Our starting design is a 67-residue minibinder that lays its first strand alongside a strand of the energy transducer TonB from Sphingomonas.

Target: MPPMMVMLVSLAGGALQVQPSPPSQGVAISPPKPAMRQGGSIGKSAYPAEALKRRQDGTTTLTVHVSSKGKVTTCSITETSGSTSLDDASCAFVRSVRFDPARDENGRAVEGDARFPMTWRLPKD

Starting design: MKKIKYEDLTEDEAYEIGKEILKDLDEDPDDFSLLLEFPIDEEGTILVFMFLEPKTGNEIFVIKRLN

Folding the sequences together gives this model.
């Protein structure tokens, strides 16, 4: 049953420790995606007030970076809706969403990017 | 029967799908606004829809397979 996974603590007594680099994580073969279950409220953002005032709607396309724990760590606008308020709201919204993280070929959770076109529609009165 | 994907979804189709979702939940579609939809699969056939009931501030999130 070799090889053993070893936490290396080299030499006792204040000697310089050299820790090996952790193994590289596998390459993602499936992207992060919003979890099918969203416990509690997943967004409290009403339509942004400035966008309502200006009667703006449209589609924001964003790219998020999702950690291996399913947390959004970066949100970038890759295609604007034409409204800064809707673009900002799109990033705020996805940060409140729980994600299933990306997976490598062995099913292990890894960090990864996901692209989302998000369409905002003006409320009808 | 036309296959529907997010990238091909018209505004009228989105509203009609939204009405059917709300009816399936025993909600009155006239009480809600569809505020947001986005895909969760690469082909754009599984969408998240977000509705707001303005009177109460209640939000409904539904995952819907389009075909």

Every structure and binding effect here is a prediction, and nothing has been measured. Binder L35 and E37 make backbone hydrogen bonds with target R121 and T119, while binder L36 and F38 cover a hydrophobic patch around target F93 and M118. The binder's third strand meets the target loop that includes M36, I42 and K44. Each mutant is built on the best design so far, the baseline, and compared with it.

## Y6A

Binder Y6 rests on target P117 and hydrogen-bonds to its backbone and to T119. With alanine, predicted affinity is lower. No reliable pose emerges, but a methyl group presumably cannot replace the ring and its hydroxyl.

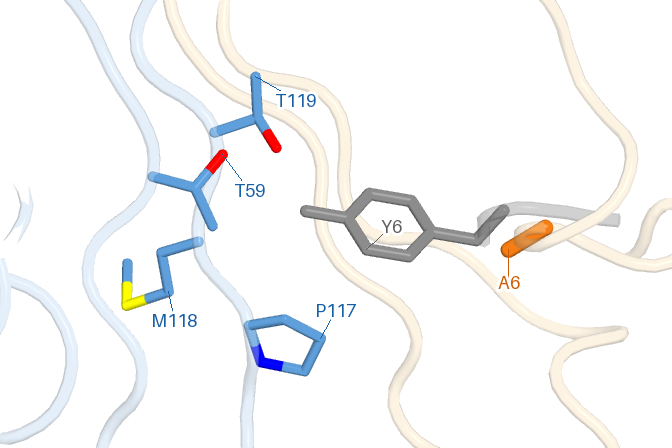
Y6A, with the old side chain in gray, the new in orange, and target T59, P117, M118 and T119 in blue. In every panel, a dashed line is a polar contact in that particular model; a bond that most other predictions lack is treated as absent in the text.

## E37V

Binder E37 pairs with target T119 and forms a salt bridge with R121. Predicted affinity decreases with valine. The pose is uncertain; valine suits strands, so the lost charge is a plausible cause.

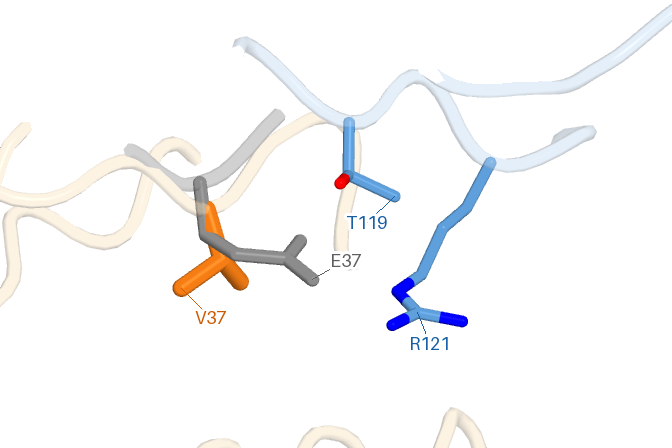
E37V, overlaid on the baseline pose beside target T119 and R121.

## Y6P/L36A

Binder Y6 touches target P117 and T119, and binder L36 nestles against target F93, M118, T119 and W120. The predicted effect is strongly negative. The complex cannot be modelled confidently, though both substitutions probably remove useful packing.

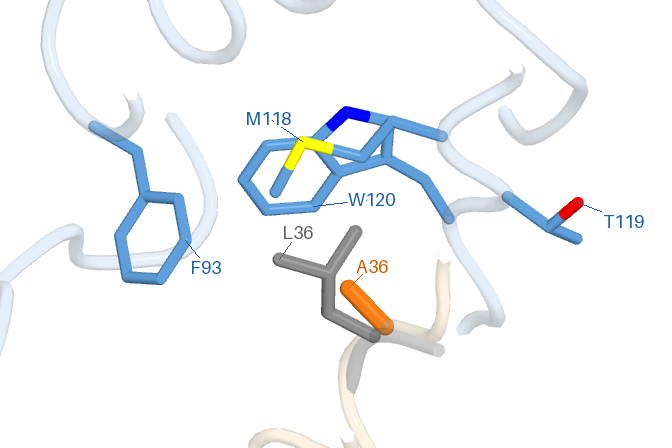
L36A among target F93, M118, T119 and W120.

## F38N/E59L

Next come binder F38, which sits against target F93, F116 and M118, and binder E59, against target K44. Predicted affinity is lower. Without a dependable pose, we can only suspect that polar asparagine suits the hydrophobic patch poorly; the leucine may also contribute.

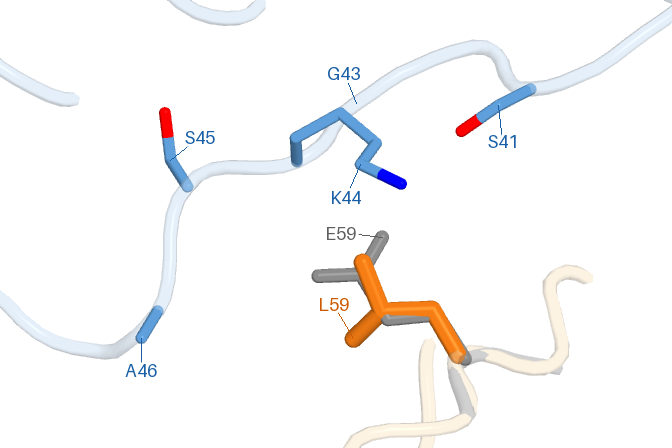
E59L, overlaid on the baseline pose near target K44 and S45.

## E11Y/L36K

Binder E11, in the helix, grazes target R121, while binder L36 lies on the hydrophobic patch. Predicted affinity decreases sharply. The new contacts are unclear. Burying lysine's charge would be costly, although its effect cannot be separated from the tyrosine's.

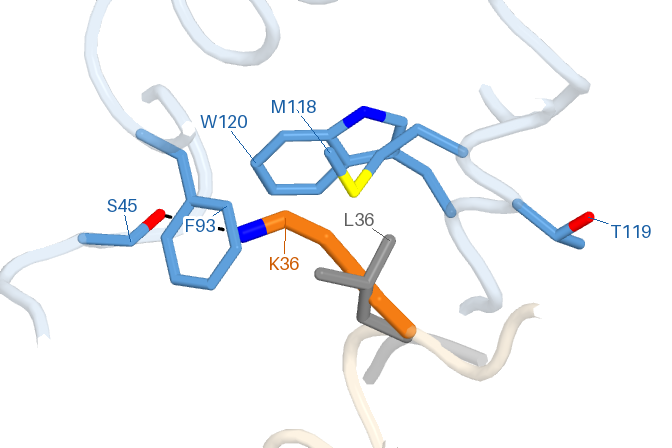
L36K with target F93, M118 and W120.

## L35S/I40F

Binder L35 pairs with target R121 and touches P123; binder I40, in a loop, leans on target P34. The predicted effect is negative, and the binder's placement is uncertain. Serine may weaken the strand, or phenylalanine may crowd the loop.

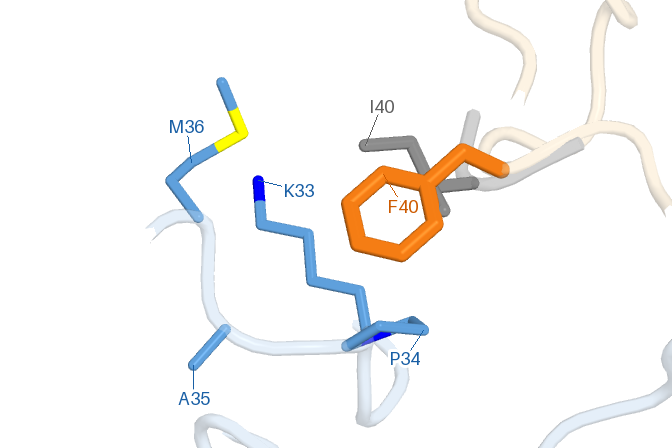
I40F, overlaid on the baseline pose near target P34 and M36.

## F38M/E59Y

This mutant replaces the binder's ring at the hydrophobic patch and its glutamate beside target K44. Predicted affinity is much lower, with no trustworthy pose. Flexible methionine may be a poor stand-in for a flat ring, or tyrosine may fit badly against the target loop.

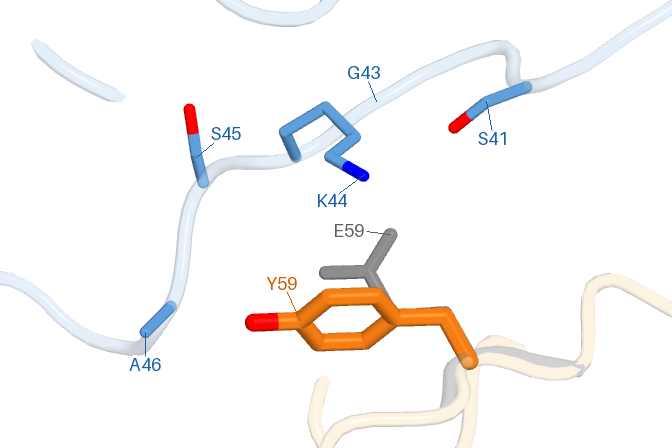
E59Y, overlaid on the baseline pose near target K44 and S45.

## V62Y

Binder V62, on the third strand, makes no lasting contact with the target. Predicted affinity increases, and V62Y joins the baseline. The tyrosine has no steady contact either. Elsewhere, binder A14 meets target R121 and binder Y15 hydrogen-bonds to the target's L122 backbone, while binder Y6 loses its bond to target P117 and binder L36 leaves target T119. The benefit may be indirect; the contacts do not settle it.

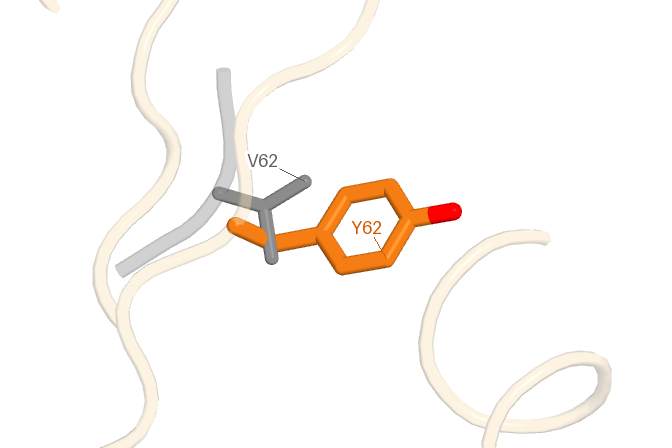
V62Y, with no target residue close enough to draw.

## E11S/F61Y

Binder E11 now lies near target D57, another negative charge, and binder F61 rests on target I42 and F93. The predicted effect is strongly positive, so both substitutions are carried forward.

Binder S11 hydrogen-bonds to target R121. Binder Y61 lies along target M36, R37, G40, S41 and I42, hydrogen-bonding to the backbone at R37 and G40. Binder L36, E42 and Y62 also pick up target T119, P31 and Q38, respectively. The added hydroxyl at 61 plausibly secures the target loop, and serine may relieve repulsion, but we cannot divide the credit.

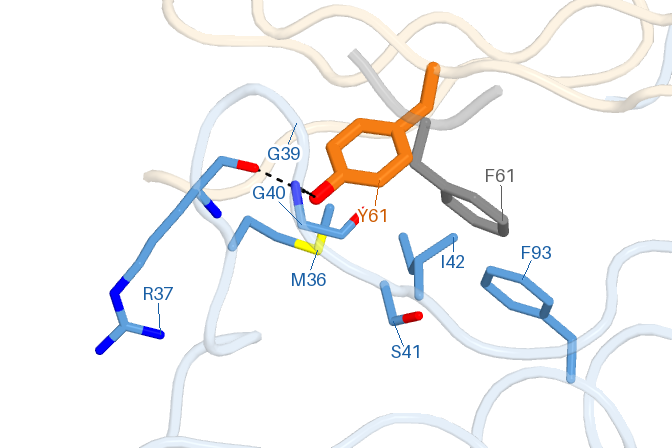
F61Y beside target M36, R37, G40, S41, I42 and F93.

## Y15A/Y61W

Binder Y15 leans on target R121, and binder Y61 holds the loop we just met. Predicted affinity is far lower, and no clear pose results. Alanine probably gives up packing, while tryptophan is bulkier than tyrosine and lacks its hydroxyl.

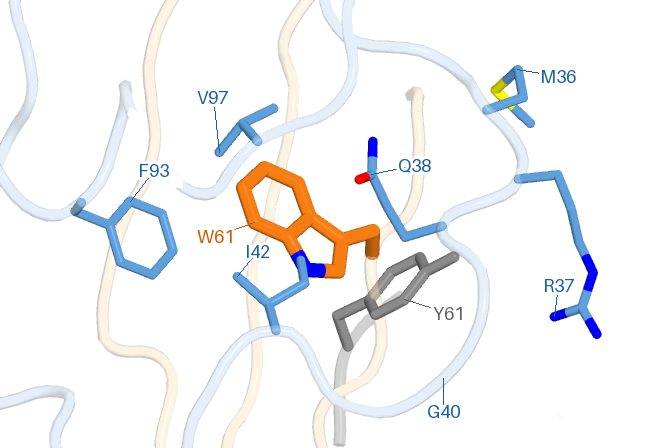
Y61W near target M36, R37, G40, I42 and F93.

## L35A/L36R

Back on the pairing strand, binder L35 contacts target R121 and P123, and binder L36 covers the hydrophobic patch. Predicted affinity decreases steeply. The arrangement is unresolved, but as with lysine, a charge at 36 is a likely burden, perhaps compounded by trimming L35.

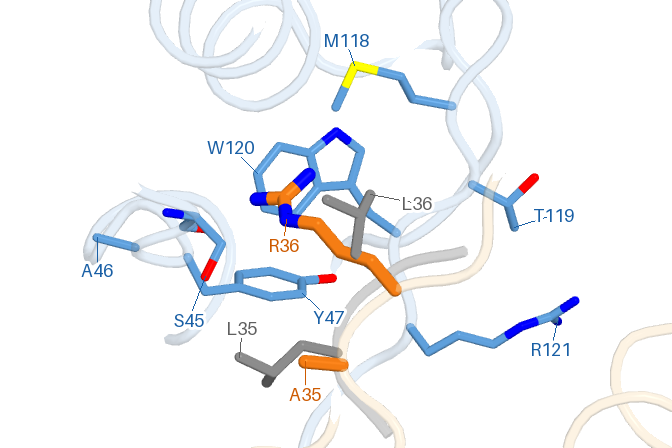
L35A/L36R, overlaid on the baseline pose near target Y47, M118, W120 and R121.

## I40V

Binder I40 touches target P34, and valine shortens it by one carbon. Predicted affinity is much lower. Valine still reaches P34, and binder Y61 gains target F93, but binder L36, M50 and E59 lose contacts with target T119, F93 and S45, respectively. Perhaps isoleucine helps seat the whole sheet; the local contact alone does not explain so large a change.

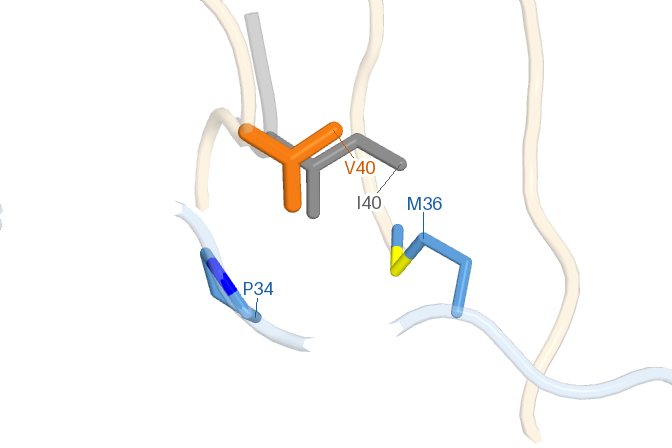
I40V beside target P34 and M36.

## S11E/P54K

Binder S11 hydrogen-bonds to target R121, while binder P54, in a loop, has no steady partner on the target. Predicted affinity is higher, and this mutant becomes the baseline.

The restored E11 again sits near target D57, binder K54 only brushes target K124, and binder L36 loses target F93 and T119. These contacts do not explain the gain. Still, serine at 11 appears dispensable, which suggests, without isolating it, that F61Y mattered in the earlier pair.

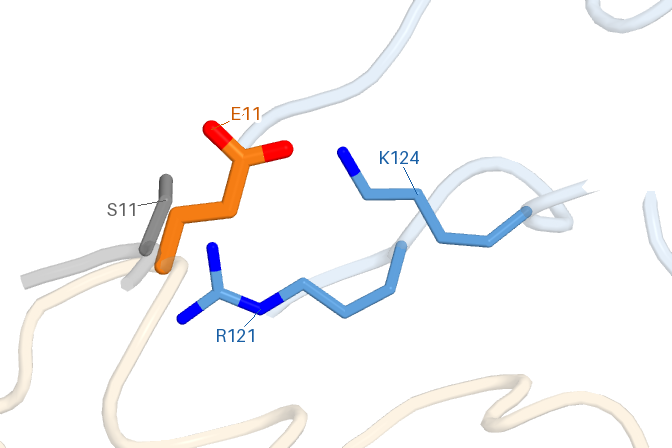
S11E with target R121 and K124.

## F38L

Binder F38 still lies against target F93, F116 and M118. With leucine, the predicted effect is strongly negative. Of those partners only M118 remains, although binder L35 gains target P123. Leucine is hydrophobic but seems unable to span the patch as the ring does.

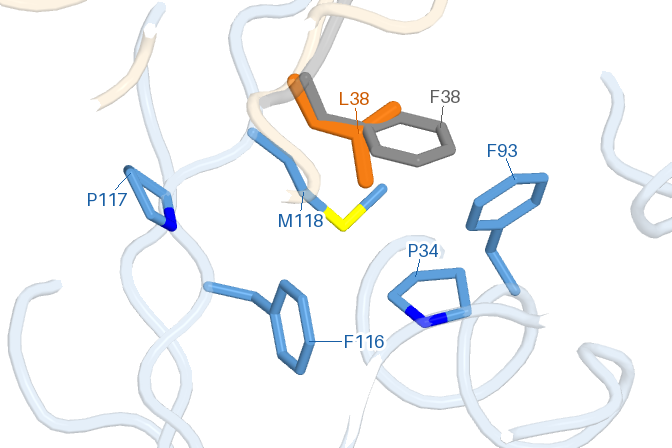
F38L among target F93, F116 and M118.

## L34I/F38R

Here binder L34, which touches target R121, changes along with that same ring on the patch. Predicted affinity decreases greatly. There is no reliable pose to inspect, but arginine among nonpolar side chains is a likely culprit, with the isoleucine's share unknown.

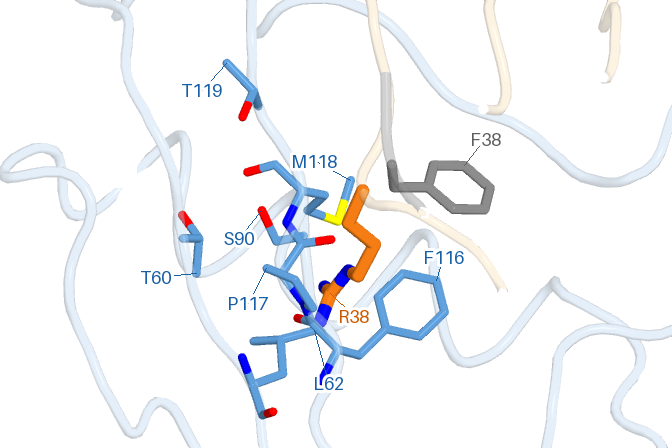
F38R, overlaid on the baseline pose near target F116, P117 and M118.

## I40K

In this baseline, binder I40 contacts target P34 and M36. Lysine makes predicted affinity far lower and leaves the pose in doubt. Taken with the valine result, this suggests that the site needs both nonpolar character and a particular shape.

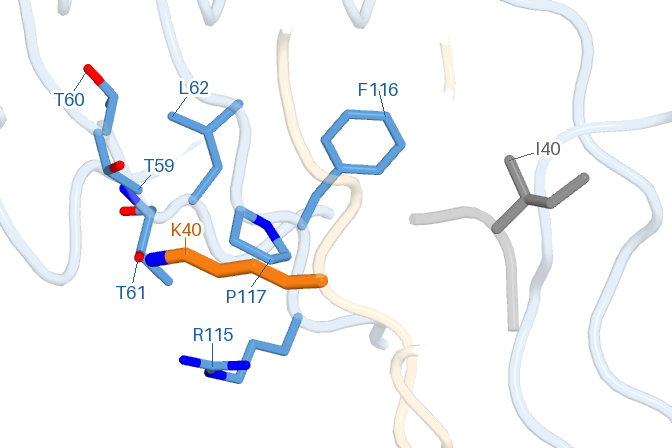
I40K, overlaid on the baseline pose near target T60, R115 and F116.

## E11H/E42I

Binder E11 sits near target D57, and binder E42, in a loop, rests on target P31. The predicted effect is large and negative. Histidine only skims target D57 and R121, isoleucine finds no steady contact, and binder A14 gains target R121. Losing the P31 contact may matter; removing the like-charge pairing is evidently no guarantee of improvement.

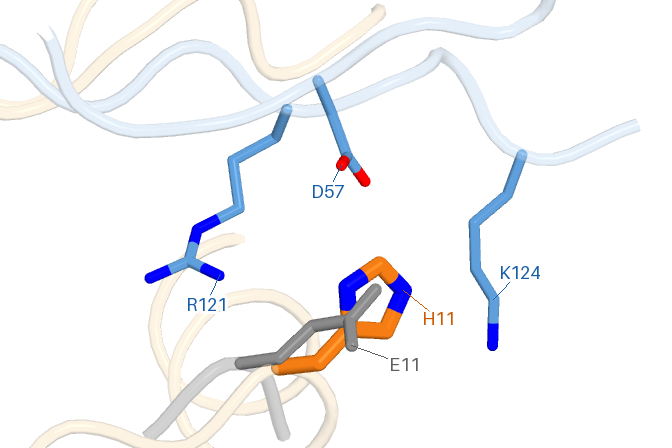
E11H near target D57, R121 and K124.

## A14V/F38V

Binder A14 lies just within reach of target R121, and binder F38 spans target F93, F116 and M118. Predicted affinity is much lower. Binder V14 remains peripheral, while V38 keeps target F116 and M118 but misses F93. Among other shifts, binder E11 gains a salt bridge with target R121 and binder Y15 loses its bond to target L122. The missing ring is the likelier cause.

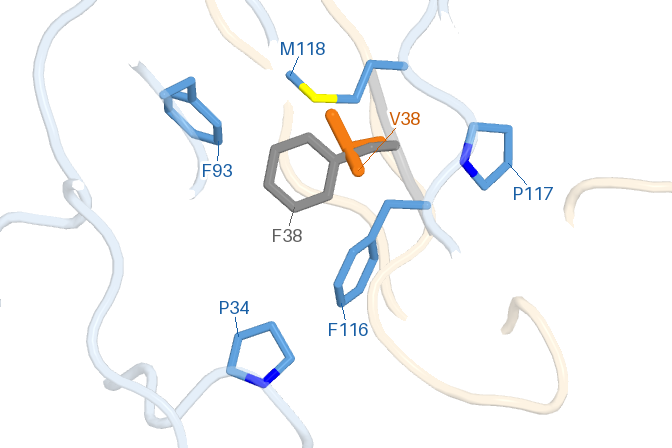
F38V in the double mutant, with target F93, F116 and M118.

## F38V

Now valine alone replaces binder F38 on that patch. Predicted affinity decreases sharply, so this substitution suffices for a large loss. Again target F93 is out of reach; binder Y61 also loses target I42, while binder L35 gains target P123. As with leucine, the aromatic contact with F93 seems hard to replace.

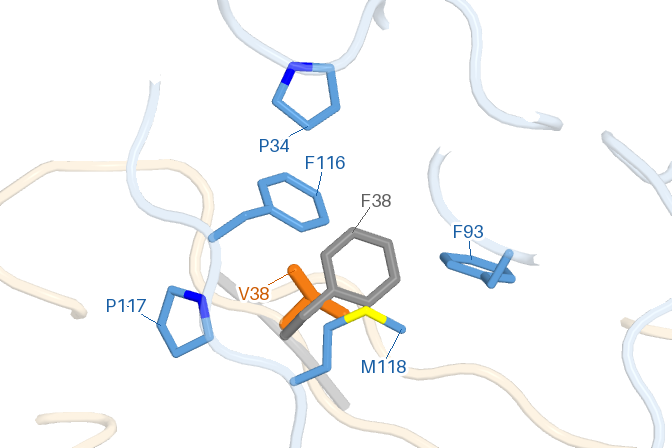
F38V alone, with target F93, F116 and M118.

## The best design and its interface

The best design is the S11E/P54K mutant, which differs from the start by P54K/F61Y/V62Y. Its predicted affinity is much higher than the start's, and its interface is modelled with confidence.

Final design: MKKIKYEDLTEDEAYEIGKEILKDLDEDPDDFSLLLEFPIDEEGTILVFMFLEKKTGNEIYYIKRLN

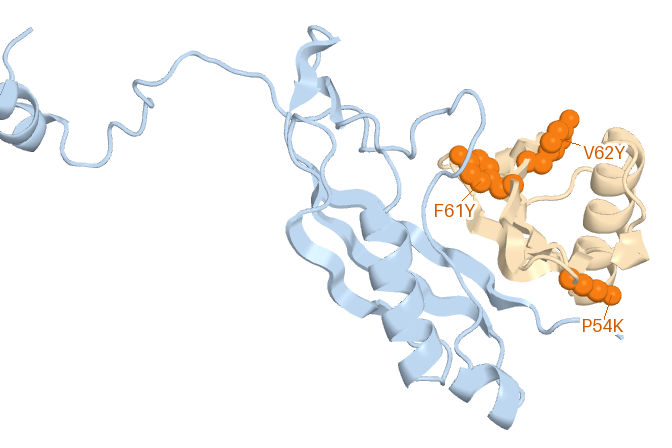
The final complex, with the target in pale blue, the binder in pale orange and the P54K/F61Y/V62Y side chains as orange spheres.

So what does this target want? The predictions favor a binder strand whose positions 35 and 37 pair with the target backbone at R121 and T119, with glutamate at 37 to meet R121's charge. They favor leucine at binder 36 against target M118 and W120, phenylalanine at 38 across target F93, F116 and M118, and isoleucine at 40 against target P34 and M36.

Around that core, they favor binder tyrosines: Y6 at target P117 and T119 and, on the evidence of paired substitutions, Y15 at target R121 and Y61 along the target loop from R37 to I42. Binder Y62 and K54 belong to the favored design too, though their roles are unclear.

The predictions disfavor giving up the ring at binder 38, shortening 40, and placing charge at 36, 38 or 40. At 38 and 40, even a conservative hydrophobic substitution carries a large predicted cost, so shape appears to matter alongside hydrophobicity.